The surface that this nanobody covers on a DUF2442 domain-containing protein from Pseudomonas combines strands and loops rich in acidic residues with a neighbouring, largely helical patch of nonpolar side chains.

Target sequence: MISKAKIKSVKPAPGKHALQVEFVNGKRYDVDLREHVRQFPALKPLEDLSLFATAQLGEWGFDVSWGDEIELAAVTLHRLALEQAGEVMPS

Starting nanobody: QVQLQESGGGLVQAGGSLRLSCAASGRTFEDNAFGWYRQAPGKEREFVATIFISGRTYYADSVKGRFTISRDNAKNTVYLQMNSLKPEDTAVYYCAASNPDGVFMRGSEESFGYWGQGTQVTVSS

The predicted pose of the binder on its target:
């Protein structure tokens, strides 16, 4: 039933490149972003954990941003959350 | 996959206004950041404006206060309202949509994987 991965809340995990994400359906996941930070040049500044800790949920829940420069789509976080939890993405 | 089609370009006198539209097709409009870029003859393509997934906007210094980027998720359309146009605004204007990986960095062409064909804006003195 979930066609959109709208996020209700996000919290950076202390001391690591992970986000604690709650989606509007009430489900919560710890999403590991170490591989994503390594893979994408745009995310490379986030190797700095103090910058990573500034993660903020977008006003309408469709993204997470770090400062004015970097944005990650909520659908990407939802896909990673399901994959890392061993769940299958609804088609 | 996002397909983009710009419209609304044309010839306008200095001081005039135009509104460009970018019709996007695909299942993920609200999951994309969008940008407007422009290219004048003999020059490199330059950043004009970005609208993030969040709705946050950013503008090149040369257009701040004159141009407004906006999006209408219900119509799958991005707009560029251009006011107080100057001859130096003459260019082909391109709409761009963010890469499918969901990662976006402000003002970086590399964050945009989908581009329209462009629409000509000509500002006469």
């Amino acid at each position: 039933m979930i066609s959109k991965a709208k996020i209700k809340s996000v919290k950076p995990a202390p001391g690591k490149h992970a986000l604690q994400v709650e989606f509007v359906n009430g489900k919560r996941y710890d999403v590991d972003l170490r591989e994503h930070v390594r893979q994408f040049p745009a995310l490379k500044p986030l190797e700095d954990l103090s910058l990573f800790a500034t993660a903020q949920l977008g006003e309408w829940g469709f993204d997470v941003s770090w400062g004015d420069e970097i944005e990650l789509a909520a659908v990407t976080l939802h896909r990673l959350a399901l994959e890392q939890a061993g769940e299958v993405m609804p088609s | 996959q996002v397909q983009l089609q710009e419209s609304g370009g044309g010839l306008v006198q200095a001081g005039g206004s135009l509104r460009l539209s970018c019709a996007a097709s695909g299942r993920t409009f609200e999951d994309n950041a969008f940008g407007w870029y422009r290219q004048a003859p003999g020059k490199e393509r330059e950043f004009v404006a970005t609208i993030f997934i969040s709705g946050r906007t950013y503008y090149a210094d040369s257009v701040k206060g004159r141009f407004t980027i906006s999006r209408d998720n219900a119509k799958n359309t991005v707009y560029l309202q251009m006011n107080s146009l100057k001859p130096e605004d003459t260019a082909v204007y391109y709409c761009a949509a963010s890469n499918p990986d969901g990662v976006f960095m402000r003002g970086s062409e590399e964050s945009f994987g989908y581009w329209g064909q462009g629409t000509q804006v000509t500002v006469s003195s």

Numbering runs sequentially along each chain and follows no antibody scheme. All structures and binding effects here are computed, and only experiments could confirm them. Each variant is made from the working design, the best nanobody so far, and is compared with it.

Problem: The binder's Asp31, in CDR1, rests against target Val75, while its Val103, in CDR3, meets target Phe40 and Leu43. What does Asp31Ser/Val103Tyr do?

Solution: Predicted affinity hardly moves, and the starting design stays. Ser31 only grazes the target, while Tyr103 keeps valine's partners and adds target Ala42. Both replacements may be tolerated, or their effects may cancel.

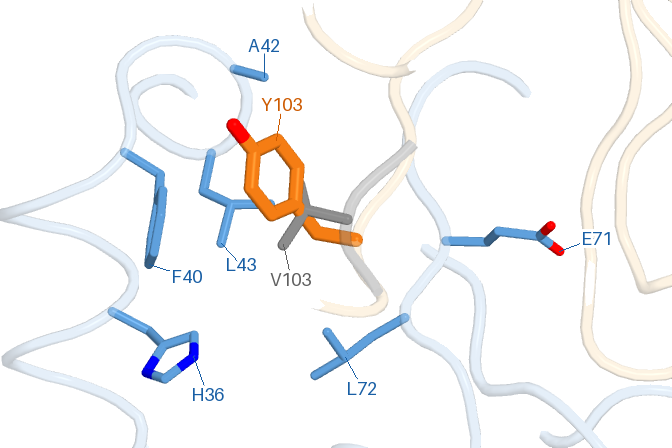
Val103Tyr is shown with the old side chain gray, the new one orange, and target residues including Phe40, Ala42 and Leu43 blue. Dashes in these pictures mark polar contacts in a single prediction; some don't hold up in repeat predictions, and the text doesn't count them.

Problem: In CDR2, Phe52 lies against target Glu69 and Glu71, and Ser54 makes a backbone hydrogen bond to that same Glu71. How does Phe52Arg/Ser54His fare?

Solution: It ranks far worse and is dropped. No reliable bound arrangement emerges, so contacts cannot explain the loss or divide it between the replacements.

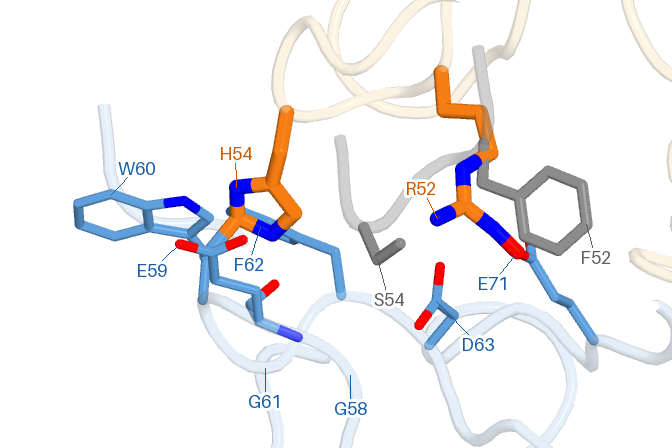
Phe52Arg/Ser54His is shown with target Trp60, Phe62, Asp63 and Glu71.

Problem: Tyr58 of CDR2 leans on Asp68 in a target loop. What happens when Tyr58Phe removes its hydroxyl?

Solution: Computed binding stays about level, and tyrosine is retained. Phe58 still touches target Asp68, suggesting that the hydroxyl contributes little.

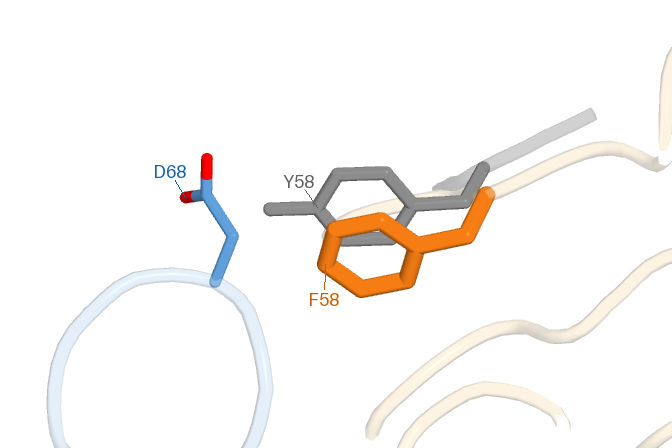
Tyr58Phe appears beside target Asp68.

Problem: Phe52Lys exchanges the ring lying on target Glu69 and Glu71 for a flexible, positively charged chain. How does the prediction respond?

Solution: Predicted affinity falls, so Phe52 stays. The variant cannot be placed on the target with confidence. One inference is that opposite charge does not substitute for a broad aromatic face here.

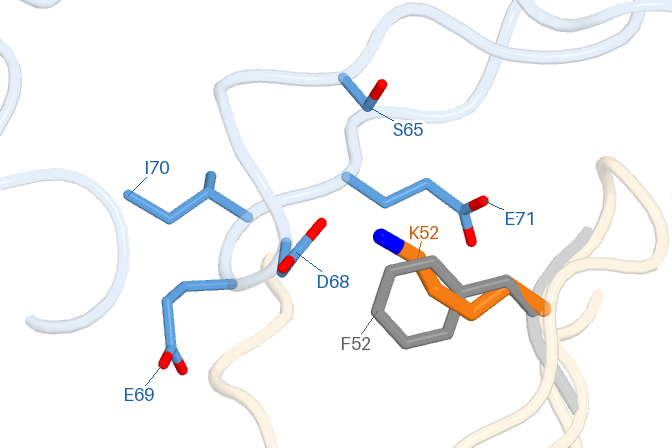
Phe52Lys is laid onto the earlier design's pose, near target Glu69, Ile70 and Glu71.

Problem: Phe52Trp/Tyr58His enlarges the ring on target Glu69 and Glu71 and shrinks the one on target Asp68. Where does this variant rank?

Solution: It ranks better and becomes the working design. Trp52 spans target Asp68, Glu69, Ile70 and Glu71, and His58 hydrogen-bonds to Asp68. The binder's Arg106 gives up its salt bridge with target Glu69 and settles against Asp68. Wider coverage by the indole and the new polar bond plausibly help, though their shares cannot be separated.

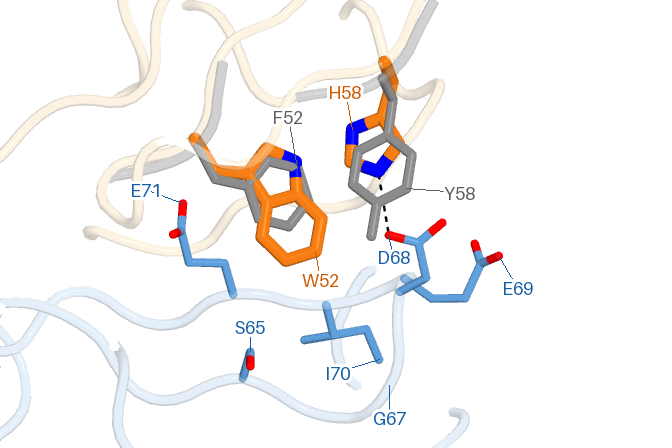
Phe52Trp/Tyr58His is shown along target Asp68, Glu69, Ile70 and Glu71.

Problem: The binder's Asp31 touches target Val75. What follows when Asp31Glu lengthens it while preserving its charge?

Solution: Computed binding goes down, and aspartate remains. Glu31 keeps the Val75 contact, reaches target Phe62 and hydrogen-bonds to target Ser3. These additions do not explain the decline, a reminder that more contact need not mean a better design.

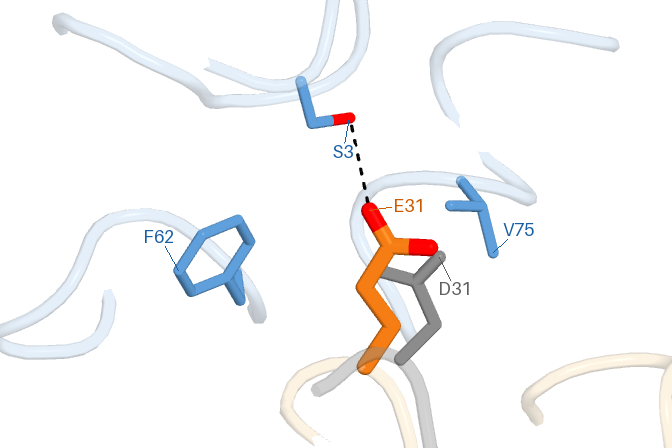
Asp31Glu is shown with target Ser3, Phe62 and Val75.

Problem: The binder's Trp52 covers target Asp68 through Glu71, and its Gly102 pairs backbone to backbone with target Ala73. What is the effect of Trp52Lys/Gly102Ile?

Solution: The pair is predicted to diminish binding greatly and is discarded. There is no dependable pose to inspect. Losing the ring probably hurts, as lysine here did before, and isoleucine may crowd the backbone pairing.

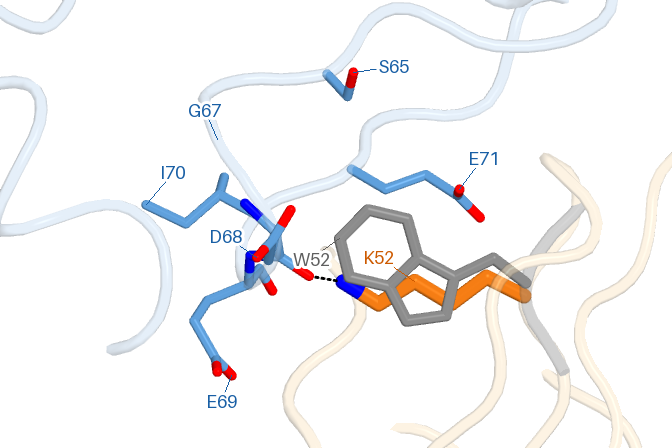
Trp52Lys appears with target Asp68, Glu69, Ile70 and Glu71.

Problem: Ile53 of CDR2 nestles among target Phe62, Asp63, Glu71 and Ala73, and both it and its neighbour Ser54 make backbone hydrogen bonds to Glu71. How does Ile53Arg/Ser54Ile compare?

Solution: Predicted affinity falls steeply, and neither replacement is kept. The binder's placement becomes uncertain, so it is only a guess that the larger side chains fit poorly against the target strands.

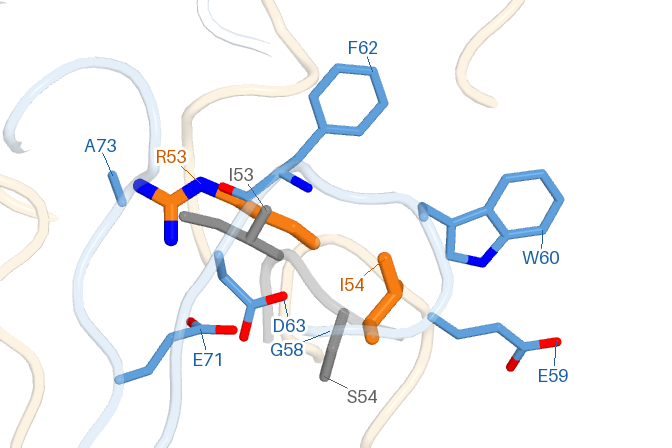
Ile53Arg/Ser54Ile is overlaid on the earlier design's pose, beside target Phe62, Asp63, Glu71 and Ala73.

Problem: The binder's Ser54 bonds to target Glu71, while Arg106 of CDR3 forms a salt bridge with target Asp68 and pairs with the backbone of Glu69, lying against both. What comes of Ser54His/Arg106Gly?

Solution: This variant ranks far worse and is set aside. His54 hydrogen-bonds to target Asp63 and Glu71, but Gly106 retains only the backbone bond, and binder His58 loses its bond to target Asp68. A looser hold on that acidic loop is a likely cause, although His54 may contribute.

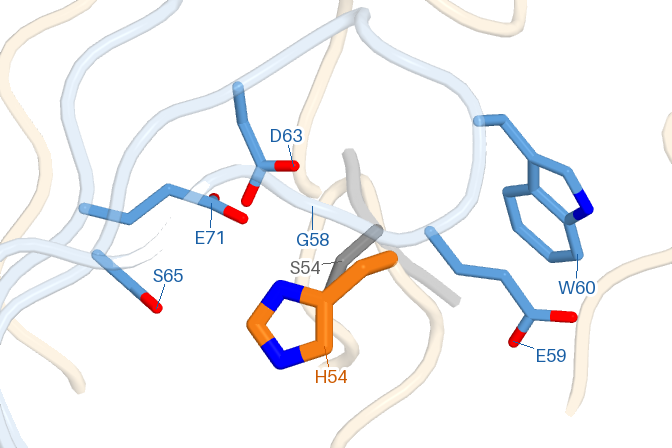
Ser54His is shown near target Asp63, Ser65 and Glu71.

Problem: The binder's Val103 sits on target Phe40 and Leu43. What does the extra carbon of Val103Ile do?

Solution: It is predicted to boost binding greatly, and Ile103 joins the working design. Its partners are the same as valine's, so the likely explanation is that it fills this hydrophobic patch more snugly.

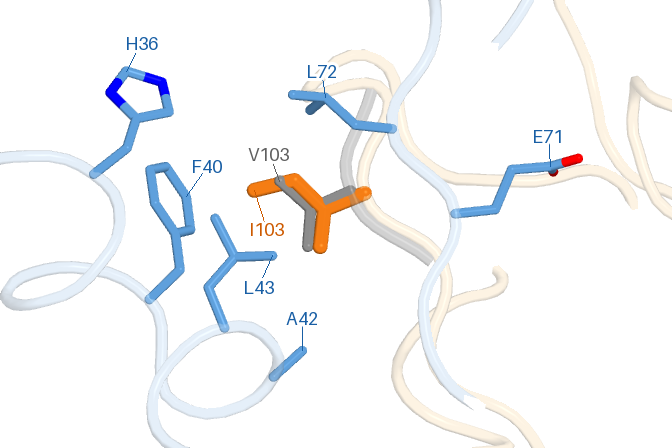
Val103Ile is shown among target His36, Phe40, Leu43 and Leu72.

Problem: The binder's Trp52 stretches from target Asp68 to Glu71, and its His58 hydrogen-bonds to Asp68. With Ile103 present, what happens when Trp52Phe/His58Tyr restores the original rings?

Solution: Computed binding goes down sharply, so Trp52 and His58 stay. Phe52 does not reach target Ile70, and Tyr58 finds no lasting partner. Ile103 apparently cannot make up for those contacts.

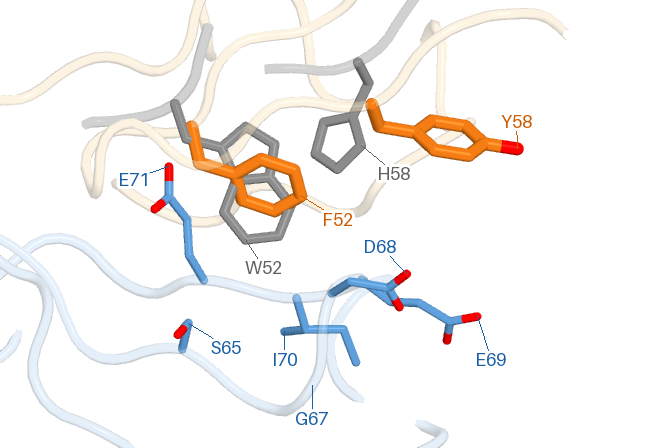
Trp52Phe/His58Tyr is drawn with target Ser65 and Gly67 through Glu71.

Problem: Asp101 of CDR3 touches target Phe40 and has a backbone hydrogen bond to target Thr76, while binder Arg106 engages target Asp68 and Glu69. How does Asp101Arg/Arg106Lys fare?

Solution: Predicted affinity drops a long way, and the pair is rejected. Arg101 keeps the old contacts, and Lys106 keeps the salt bridge and backbone bond, but neither Lys106 nor binder His58 now packs against target Asp68. That loss or the charge reversal at 101 could be responsible.

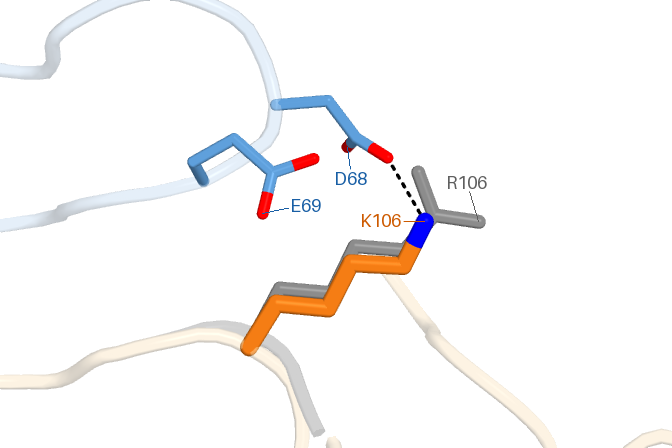
Arg106Lys is shown beside target Asp68 and Glu69.

Problem: Phe104 of CDR3 pairs its backbone with that of target Glu71. What does Phe104Leu change?

Solution: The ranking is about the same, and the working design is unaltered. Leu104 makes the same bond, which suggests that this position works mainly through its backbone.

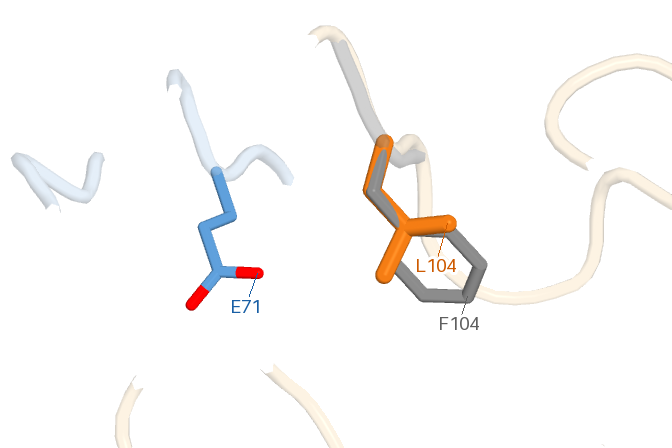
Phe104Leu appears next to target Glu71.

Problem: Asp101Ala removes the carboxylate from the binder residue that meets target Phe40 and Thr76. What is the result?

Solution: The replacement is predicted to diminish binding and is not kept. Ala101 preserves both contacts, so they leave the result unexplained. The negative charge may matter at longer range, perhaps through target Arg79, which would also fit the Arg101 variant.

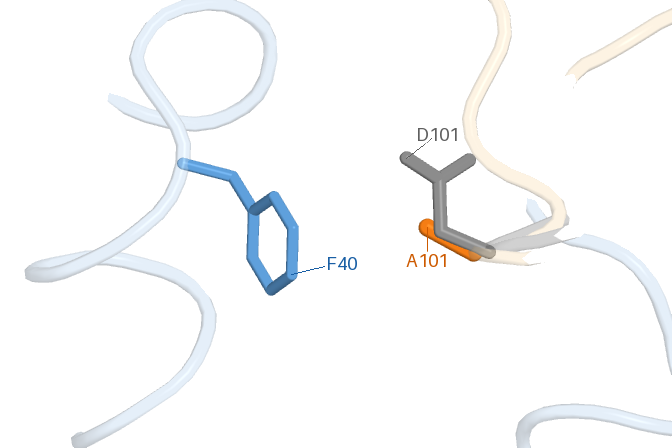
Asp101Ala is shown with target Phe40.

Problem: The binder's Ile53 contacts target Phe62, Asp63, Glu71 and Ala73, and its Arg106 holds target Asp68 and Glu69. Where does Ile53Arg/Arg106Lys land?

Solution: It ranks far worse, leaving the working design as it is. Arg53 adds a salt bridge to target Glu71, and Lys106 bridges to both Asp68 and Glu69. However, binder Ser54 loses its bond to target Glu71, and binder His58 lets go of Asp68. The new charge pairs seem to come at the expense of the surrounding fit, though neither replacement is tested alone.

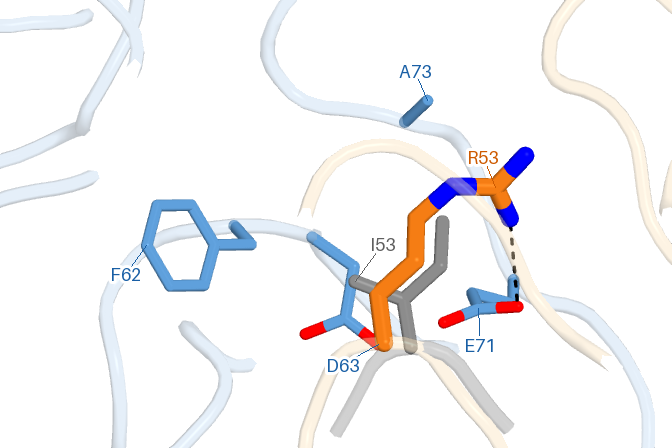
Ile53Arg is shown amid target Phe62, Asp63, Glu71 and Ala73.

Problem: In CDR3, Phe104 bonds to the backbone of target Glu71, and Met105 touches target Ala42. What does Phe104Leu/Met105Arg do?

Solution: Predicted affinity rises, and both replacements enter the working design. Leu104 keeps the backbone bond, while Arg105 lies across target Ala42, Pro45 and Ile70. Since Phe104Leu alone made little difference, arginine probably supplies the gain, its long side chain spanning the target's helix and strand.

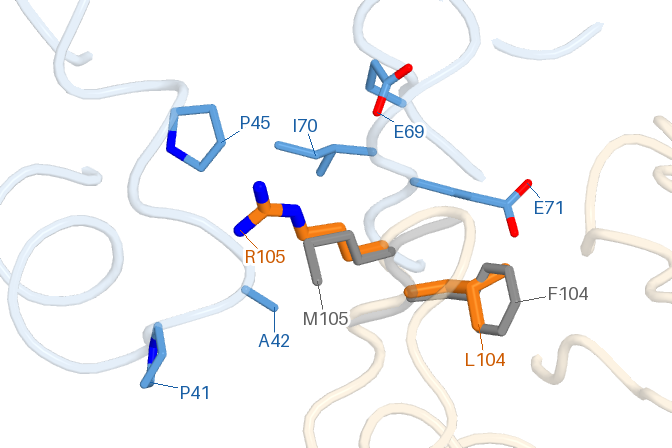
Phe104Leu/Met105Arg is shown with target Ala42, Pro45, Ile70 and Glu71.

Problem: The binder's Ser54 and Gly102 both hydrogen-bond through their backbones, to target Glu71 and Ala73 respectively. What happens with Ser54Arg/Gly102Tyr?

Solution: The pair is predicted to diminish binding greatly and is not carried forward. Arg54 forms a salt bridge with target Glu71 and hydrogen-bonds to target Ser65 and Gly67, and binder Asp101 gains a salt bridge with target Arg79. Tyr102, however, loses the backbone pairing and merely brushes the surface. Its bulk may push CDR3 away from the target strand, though Arg54 could share the blame.

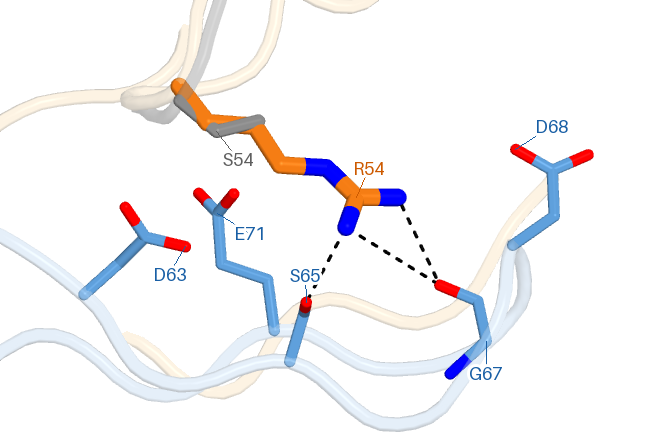
Ser54Arg is shown with target Asp63, Ser65, Gly67 and Glu71.

Problem: The binder's Trp52 still covers target Asp68 through Glu71, and its His58 still bonds to Asp68. How does Trp52Phe/His58Tyr behave alongside Leu104 and Arg105?

Solution: Computed binding again goes far down, and the reversal is discarded. Phe52 touches only target Glu71, Tyr58 has no stable contact, and binder Arg56 loses a salt bridge to target Asp68. The tryptophan and histidine together appear to keep CDR2 seated.

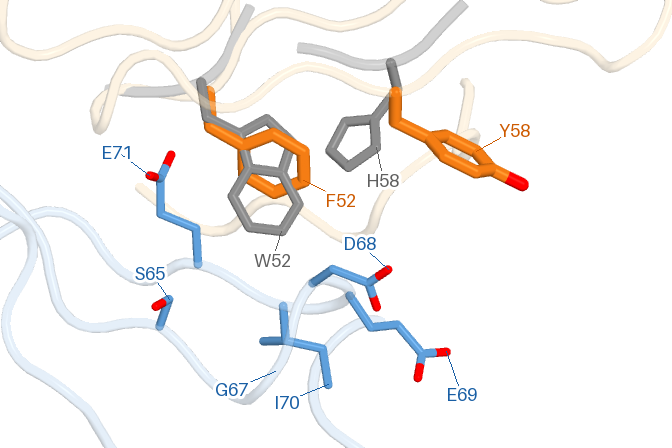
Trp52Phe/His58Tyr appears beside target Asp68, Glu69, Ile70 and Glu71.

Problem: The binder's Ser54 has its backbone bond to target Glu71, and its Arg105 reaches target Ala42, Pro45 and Ile70. How does Ser54Tyr/Arg105Lys compare?

Solution: It ranks far worse, and the working design stands. The binder shifts on the target: Tyr54 meets target Ile2 and Phe62, Lys105 keeps only target Ala42, and binder Trp52 leaves target Asp68. Tyrosine may be too large for the original arrangement, or lysine may cover too little surface; the two effects are not separated.

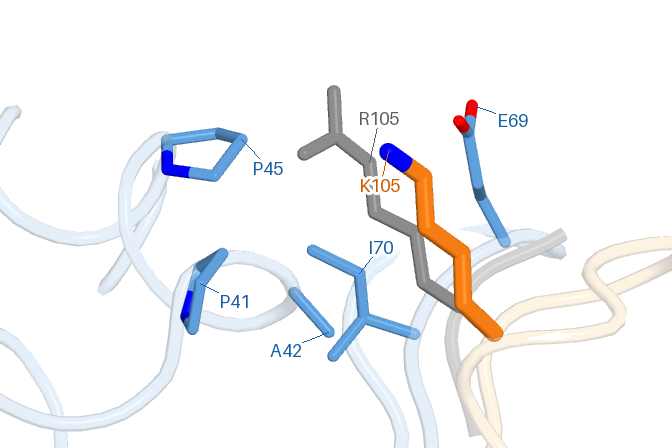
Arg105Lys is shown near target Ala42, Pro45 and Ile70.

The best design overall carries Phe52Trp/Tyr58His/Val103Ile/Phe104Leu/Met105Arg. It ranks far better than the starting nanobody, and its interface is predicted with confidence.

Final nanobody: QVQLQESGGGLVQAGGSLRLSCAASGRTFEDNAFGWYRQAPGKEREFVATIWISGRTHYADSVKGRFTISRDNAKNTVYLQMNSLKPEDTAVYYCAASNPDGILRRGSEESFGYWGQGTQVTVSS

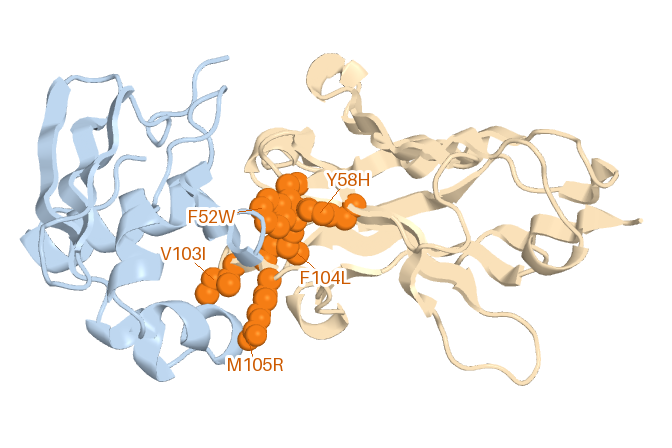
The whole final complex shows the target in pale blue and the binder in pale orange, with side chains that differ from the start as orange spheres.

Against this target, the predictions favor a CDR3 whose backbone at 102, 104 and 106 pairs with target Ala73, Glu71 and Glu69. Between those bonds, they favor isoleucine at 103 on target Phe40 and Leu43, and a long arginine at 105 across target Ala42, Pro45 and Ile70, while 104 accepts leucine or phenylalanine. In CDR2, they favor the broad ring of Trp52 together with a hydrogen-bonding His58, which joins binder Arg106 in holding target Asp68.

The predictions also favor keeping the binder's aspartates at 31 and 101, and they argue against trading the ring at 52 for a positive chain merely because the target is acidic. Larger side chains at 54 or 102, arginine at 53 and the loss of Arg106 all look best avoided, although each is tested only alongside another replacement.